# Substitutions in a minibinder against a Bacteroidaceae VRR-NUC domain protein

The binder covered a mixed surface on a VRR-NUC domain-containing protein from Bacteroidaceae: a helix with acidic and aromatic side chains, the loop after it, and a neighbouring hydrophobic patch.

Target: MTEEDIRKLEVKYSETKIQHICVTWFRETFPNVGPLLFAIPNGGIRTKKSGAMRKYEGAIAGVADLILLFPRGGKSSLCIEMKTPHVKGKRAGTQSDEQKEWQALVEKYGSVYVVCHGLIEFINSVCYYLKADPQPYINNVLRNYYKLI

Starting binder, 93 residues: SVDDLSEEELKDRARTLLSTLRSVRRNPGAADLPRSNFSDSDRRELRKYYNKLKDKKLSPEEQKKLKALIAKQFAGFQSASSDEEIEELKKPR

The predicted pose of the binder on its target:
Amino acid sequence: MTEEDIRKLEVKYSETKIQHICVTWFRETFPNVGPLLFAIPNGGIRTKKSGAMRKYEGAIAGVADLILLFPRGGKSSLCIEMKTPHVKGKRAGTQSDEQKEWQALVEKYGSVYVVCHGLIEFINSVCYYLKADPQPYINNVLRNYYKLI
Amino acid sequence: SVDDLSEEELKDRARTLLSTLRSVRRNPGAADLPRSNFSDSDRRELRKYYNKLKDKKLSPEEQKKLKALIAKQFAGFQSASSDEEIEELKKPR
Repeated sequence: MTEEDIRKLEVKYSETKIQHICVTWFRETFPNVGPLLFAIPNGGIRTKKSGAMRKYEGAIAGVADLILLFPRGGKSSLCIEMKTPHVKGKRAGTQSDEQKEWQALVEKYGSVYVVCHGLIEFINSVCYYLKADPQPYINNVLRNYYKLI
Repeated sequence: SVDDLSEEELKDRARTLLSTLRSVRRNPGAADLPRSNFSDSDRRELRKYYNKLKDKKLSPEEQKKLKALIAKQFAGFQSASSDEEIEELKKPR
């Protein structure tokens, strides 16, 4: 299995499924700090009632999907926006204005913000943030992908 | 270390790195962490060596050049204290 094979599968997945796979990988790989990667449920606002309740509770539009609250390399956290992989011949998904504004804010105040288009980009981004060589982790996922999903 | 990598490991790293560099080009806001070390010329040279490795061996000179390209990747995570810190994160809670 190659990185391209995983991307071909991920084109068929929802963002929610890709995010689940990424979180599962992180928690299995770094169990000691697994809970420090957590989701922000802002993307679940489907009705005005549900959205109003979340805003009342403090939800903010444009917040990243996942936060790794683990300081590293002089940065306070890694903020991760999940997207589906780019389909050849089609325009890549782009950040909303609210996402761009939120990105600018966290970067100004000492966090790293990344957009990840699938599991391989997630592994690379997490490993580079942690100052870890990503290759052994990618190789393991390529050998064991069906155990992860 | 890069010098200890087998030809198969070099091929795997070249494939992965090319995949990452392609993703960064296509996806605005993707992490730029590996991209900042690699020019368009570096990417083309990596592609050349990876394509050759699919069915041929690299000359010693080509292998040395490929190792130099891959070494740019290691600049971000080559620290003994980093290795110990990563091993701590892998421990069970």

All structures and binding changes came from a computational model, and none was measured. Each design was compared with its parent, the best design up to that point.

## K11→A/G29→A/A30→V/P34→Y

Binder K11 had no steady contact, loop residues G29 and A30 grazed the area around target V115, and P34 rested on target Y128. With these substitutions, the binder was predicted to bind far worse. No reliable pose emerged, so the cause could not be assigned.

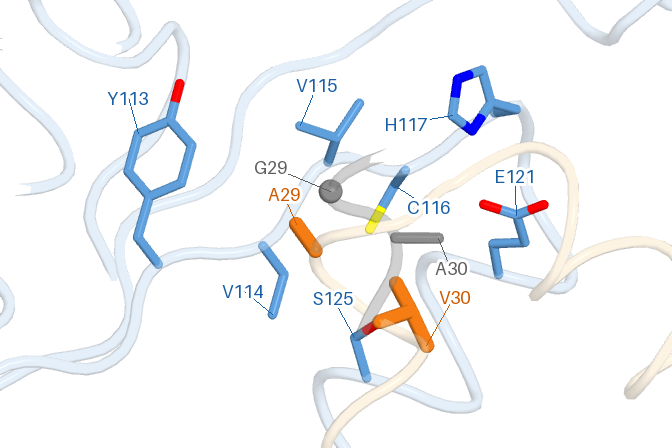
G29→A/A30→V laid onto the parent's pose near target V114, V115 and E121, with old side chains gray, new ones orange and target residues blue. Here and below, any dashes link polar atoms that lie close in one sampled model; some don't hold up in repeat predictions, and the text doesn't count them.

## S23→T

In binder helix 1, S23 hydrogen-bonded to target E121. The short version: likely much worse binding. T23 only brushed E121, and binder S19 lost its contacts with target E3 and R7. The branched side chain may have fitted poorly in this parent's arrangement.

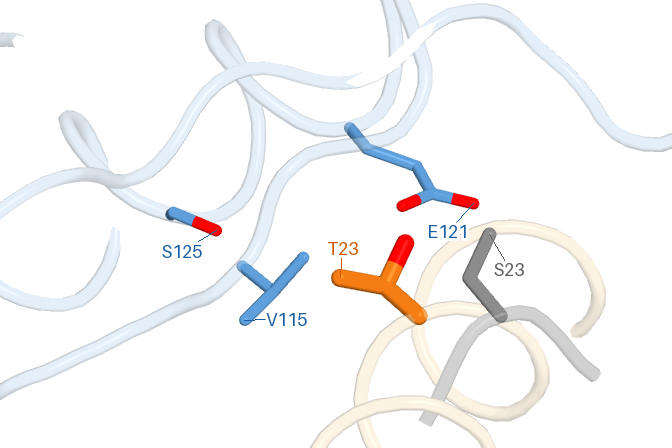
S23→T near target V115, E121 and S125, with the parent laid onto the new pose.

## S23→T/F77→Y/I86→V/E88→A

Besides the S23 bond, this design involved binder F77 in helix 3, lying across target Y128 and K131 through P134. In helix 4, I86 touched target L130 and A132, and E88's backbone bonded to target N32.

The model indicated a much weaker interface. Y77 lost Y128 and K131, V86 lost L130, and A88 kept the backbone bond. Thinner packing may have contributed, though S23→T alone had already been costly.

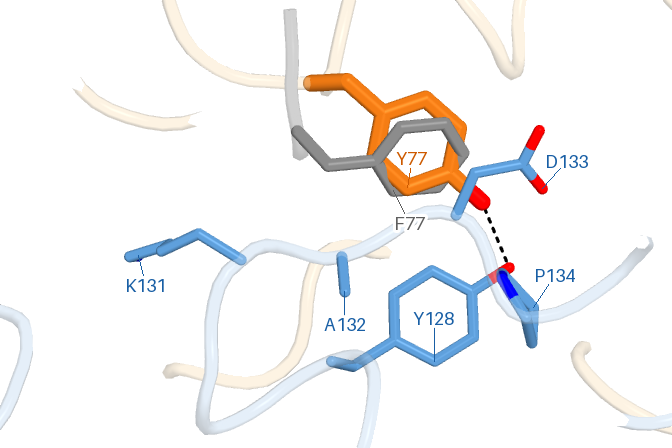
F77→Y beside target Y128 and K131 through P134.

## R15→W

Binder R15, in helix 1, touched target T2 and formed a salt bridge with target E3. Given tryptophan, the binder was expected to bind far worse. It had no dependable pose, plausibly because a bulky neutral ring could not replace the charge pairing.

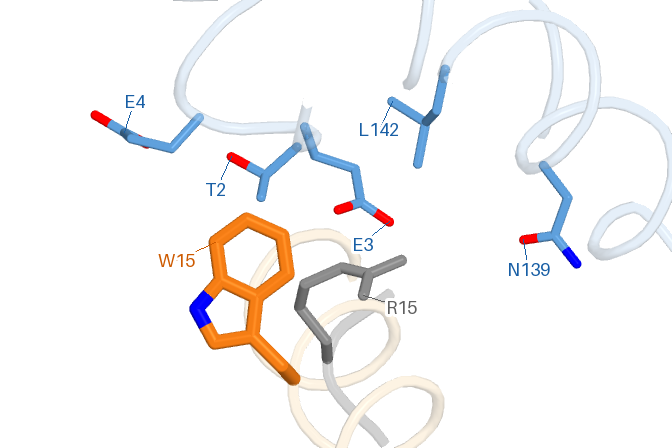
R15→W laid onto the parent's pose near target T2, E3 and E4.

## G76→Y

Binder G76, in helix 3, made only glancing contact with target K131. In short, the prediction was better binding. Y76 packed against target Y128, probably adding aromatic contact where glycine offered no side chain. This design became the parent.

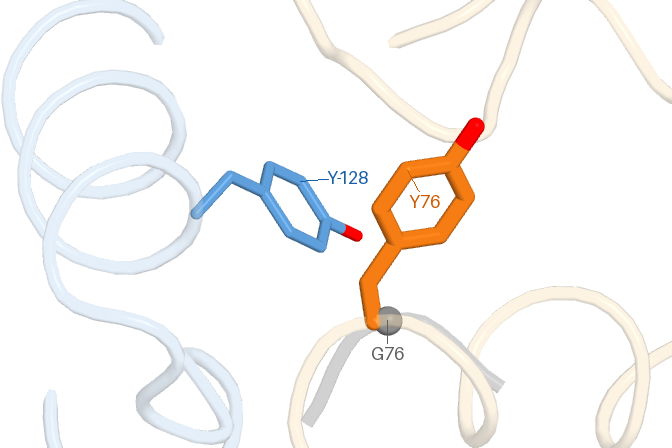
G76→Y beside target Y128.

## R13→S/E85→R/E88→R/P92→G

Binder R13 and E85 formed salt bridges with target D133 and R72, respectively. E88's backbone bonded to target N32, which P92 grazed. The model had these substitutions weakening the interface greatly. No credible pose remained. Removing one charge pair and making another repulsive was a plausible cause, but neither change was isolated.

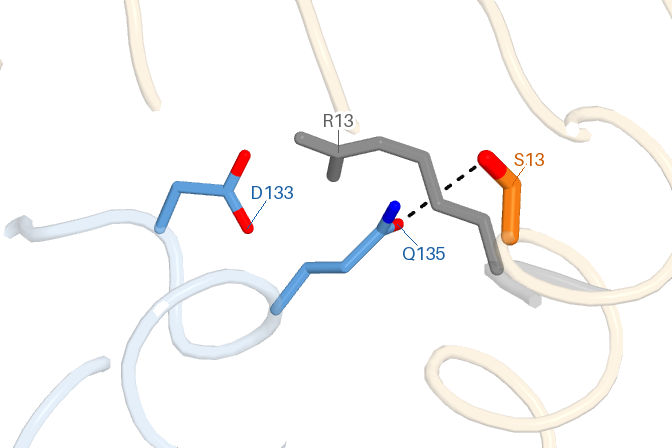
R13→S near target D133 and Q135.

## F77→Y

Binder F77 spanned target Y128 and K131 through P134. With tyrosine there, the binder was predicted to bind much worse. The pose shifted, Y77 lost Y128, and binder T16 and S19 let go of target E3. The added hydroxyl may have been hard to accommodate with the parent's other side chains.

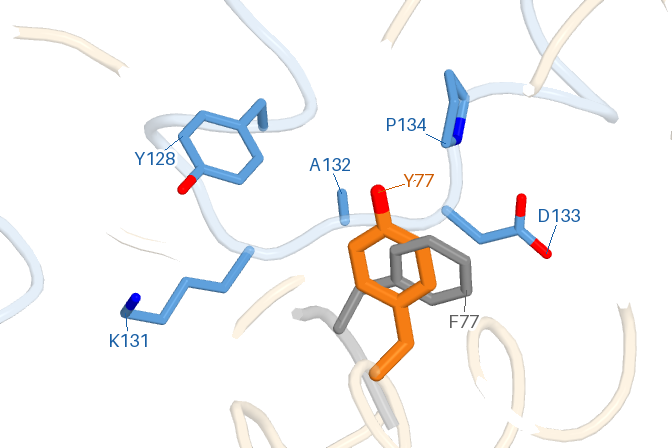
F77→Y against target Y128 and K131 through P134.

## A30→L

Binder A30 lay loosely near target Q103, E107 and Y113. The short version: likely no real change. In a shifted pose, L30 packed on target V112, V114, S125 and Y128, while helix 1 lost contacts with target T2 and E3. Gains and losses may have cancelled, and the parent stayed.

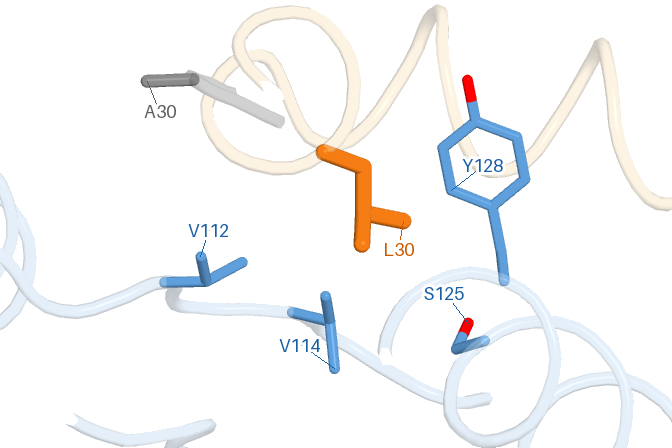
A30→L near target V112, V114, S125 and Y128, with the parent laid onto the new pose.

## R26→N

Binder R26, in helix 1, leaned on target H86. The model indicated a weaker interface. N26 made no steady contact, suggesting that asparagine lacked the reach, and binder S82 lost its bond to target R72.

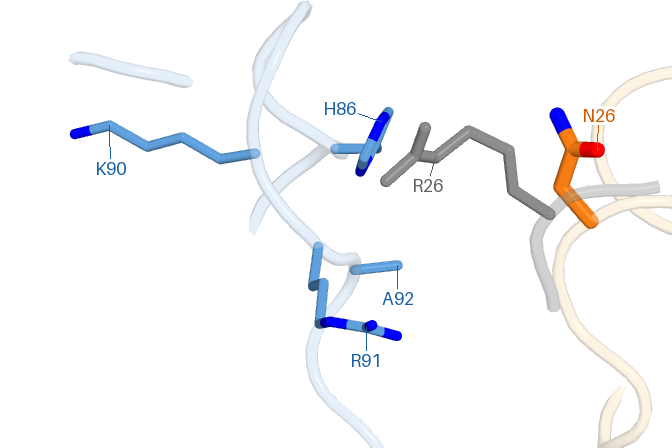
R26→N near target H86, K90, R91 and A92.

## R22→K/A31→T/F77→V/E88→K

Binder R22 and A31 grazed target E4 and V114, respectively; F77 covered target Y128 and the following loop; E88's backbone held target N32. So altered, the binder was expected to bind far worse. K88 kept its bond, but V77 reached only target A132 and D133. Losing the broad ring was a likely, though unisolated, cause.

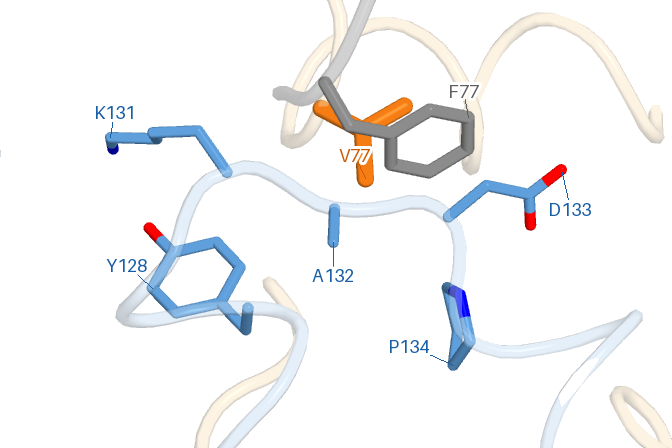
F77→V beside target Y128 and K131 through P134.

## S19→N/A31→N/L33→Q/Q73→S

Binder S19 touched target E3, A31 grazed target V114, and L33 and Q73 both engaged target Y128. In brief, much worse binding was predicted. The pose moved, Q33 and S73 had no steady partners, and binder R13 lost target D133. Binder E9 came close to target E3, probably adding repulsion.

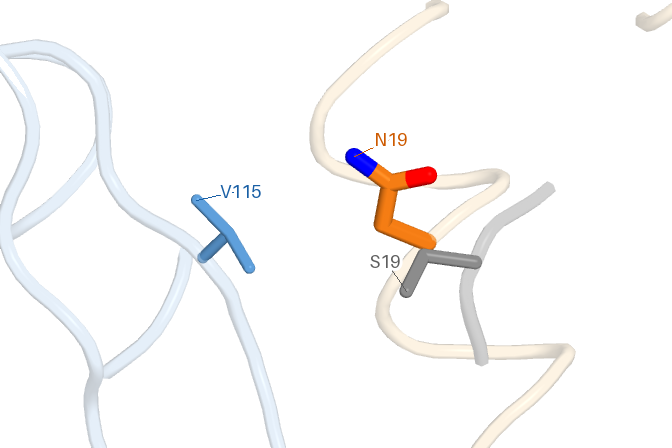
S19→N near target V115, with the parent laid onto the new pose.

## P34→L

Binder loop residue P34 rested on target Y128. The model left the interface about as strong as before. L34 also packed on Y128, so either nonpolar side chain apparently served. The substitution was not kept.

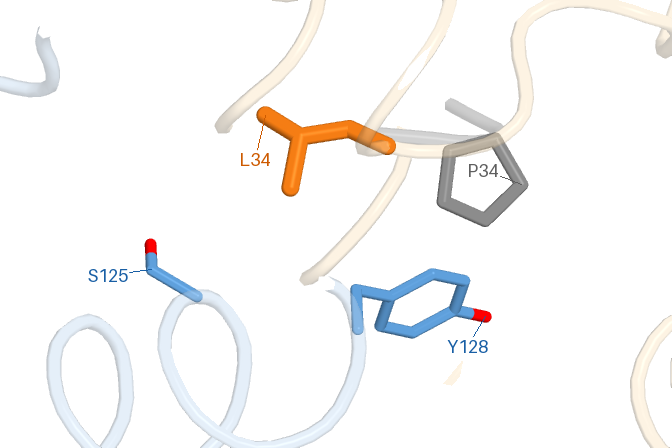
P34→L near target S125 and Y128.

## S23→T/A30→L/L33→A/F77→Y

Binder S23 bonded to target E121, A30 made only faint contacts, and L33 and F77 both touched target Y128. Given all four substitutions, the binder was predicted to bind better, and this design became the parent.

The pose shifted. T23 hydrogen-bonded to target N124, and L30 settled on target V112, V114, S125, Y128 and Y129. A33 made no steady contact, while Y77 covered target A132 through P134. Separately, S23→T and F77→Y had been very costly and A30→L neutral, so the gain probably depended on the combination. Shrinking L33 may have made room, but was never tried alone.

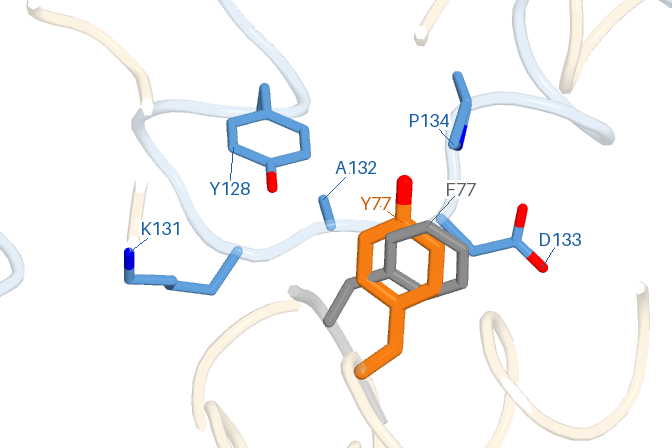
F77→Y beside target Y128 and K131 through P134.

## P34→D

In the new parent, binder P34 had no steady target contact. The short version: likely no change. D34 also found no partner, which probably explained the indifference. It was not kept.

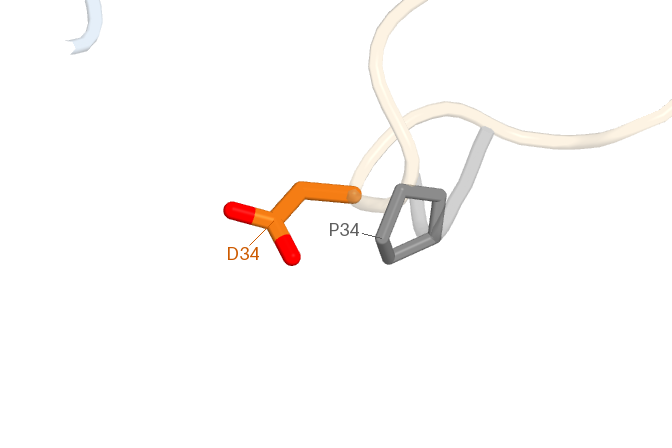
P34→D, with no target residue close enough to draw.

## N37→E

Binder loop residue N37 also lacked a steady contact. The model indicated an essentially unchanged interface. E37 stayed clear of the target, so its charge presumably mattered little, and the parent stood.

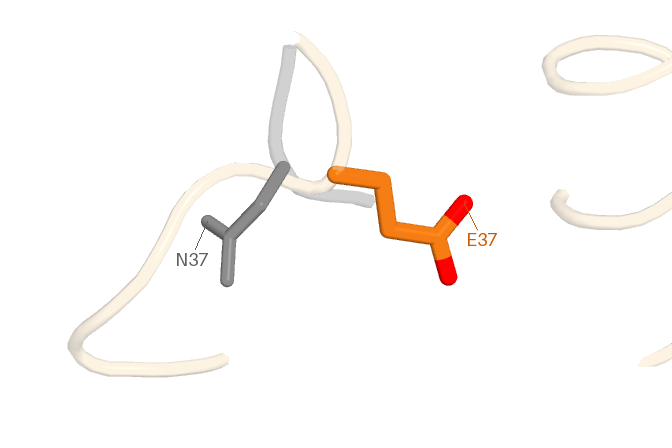
N37→E, with no target residue near enough to show.

## What the target wanted from a binder

The best design carried S23→T/A30→L/L33→A/G76→Y/F77→Y. It had a confidently modelled interface and was predicted to bind far better than the start.

Final binder: SVDDLSEEELKDRARTLLSTLRTVRRNPGLADAPRSNFSDSDRRELRKYYNKLKDKKLSPEEQKKLKALIAKQFAYYQSASSDEEIEELKKPR

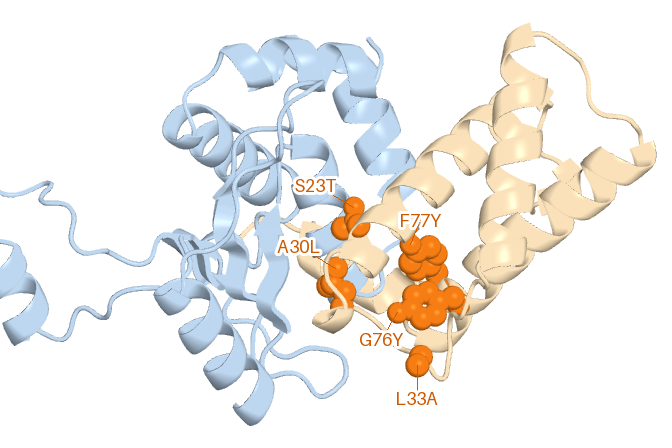
The final complex, target pale blue and binder pale orange, with substituted side chains as orange spheres.

The predictions favored covering target Y128 with nonpolar or aromatic groups, supplied by binder T20, V24, L30 and Y76. Binder position 77 suited an aromatic ring over target A132 through P134, while the unvaried L89 filled the patch of target F30, V33, F70 and L130.

Around this packing, the favored design paired binder R13, R15, R26, D32 and E85 with target D133, E3, E121, K131 and R72, respectively. Small hydroxyl side chains at binder 19 and 23 bonded to target N124, and the backbone of binder 88, 89 and 91 held target N32. Binder positions 34 and 37 tolerated an acidic residue.

The predictions argued against replacing the interface arginines with neutral residues, stripping contacts from target Y128 without replacing them, or introducing binder T23 or Y77 without the accompanying substitutions.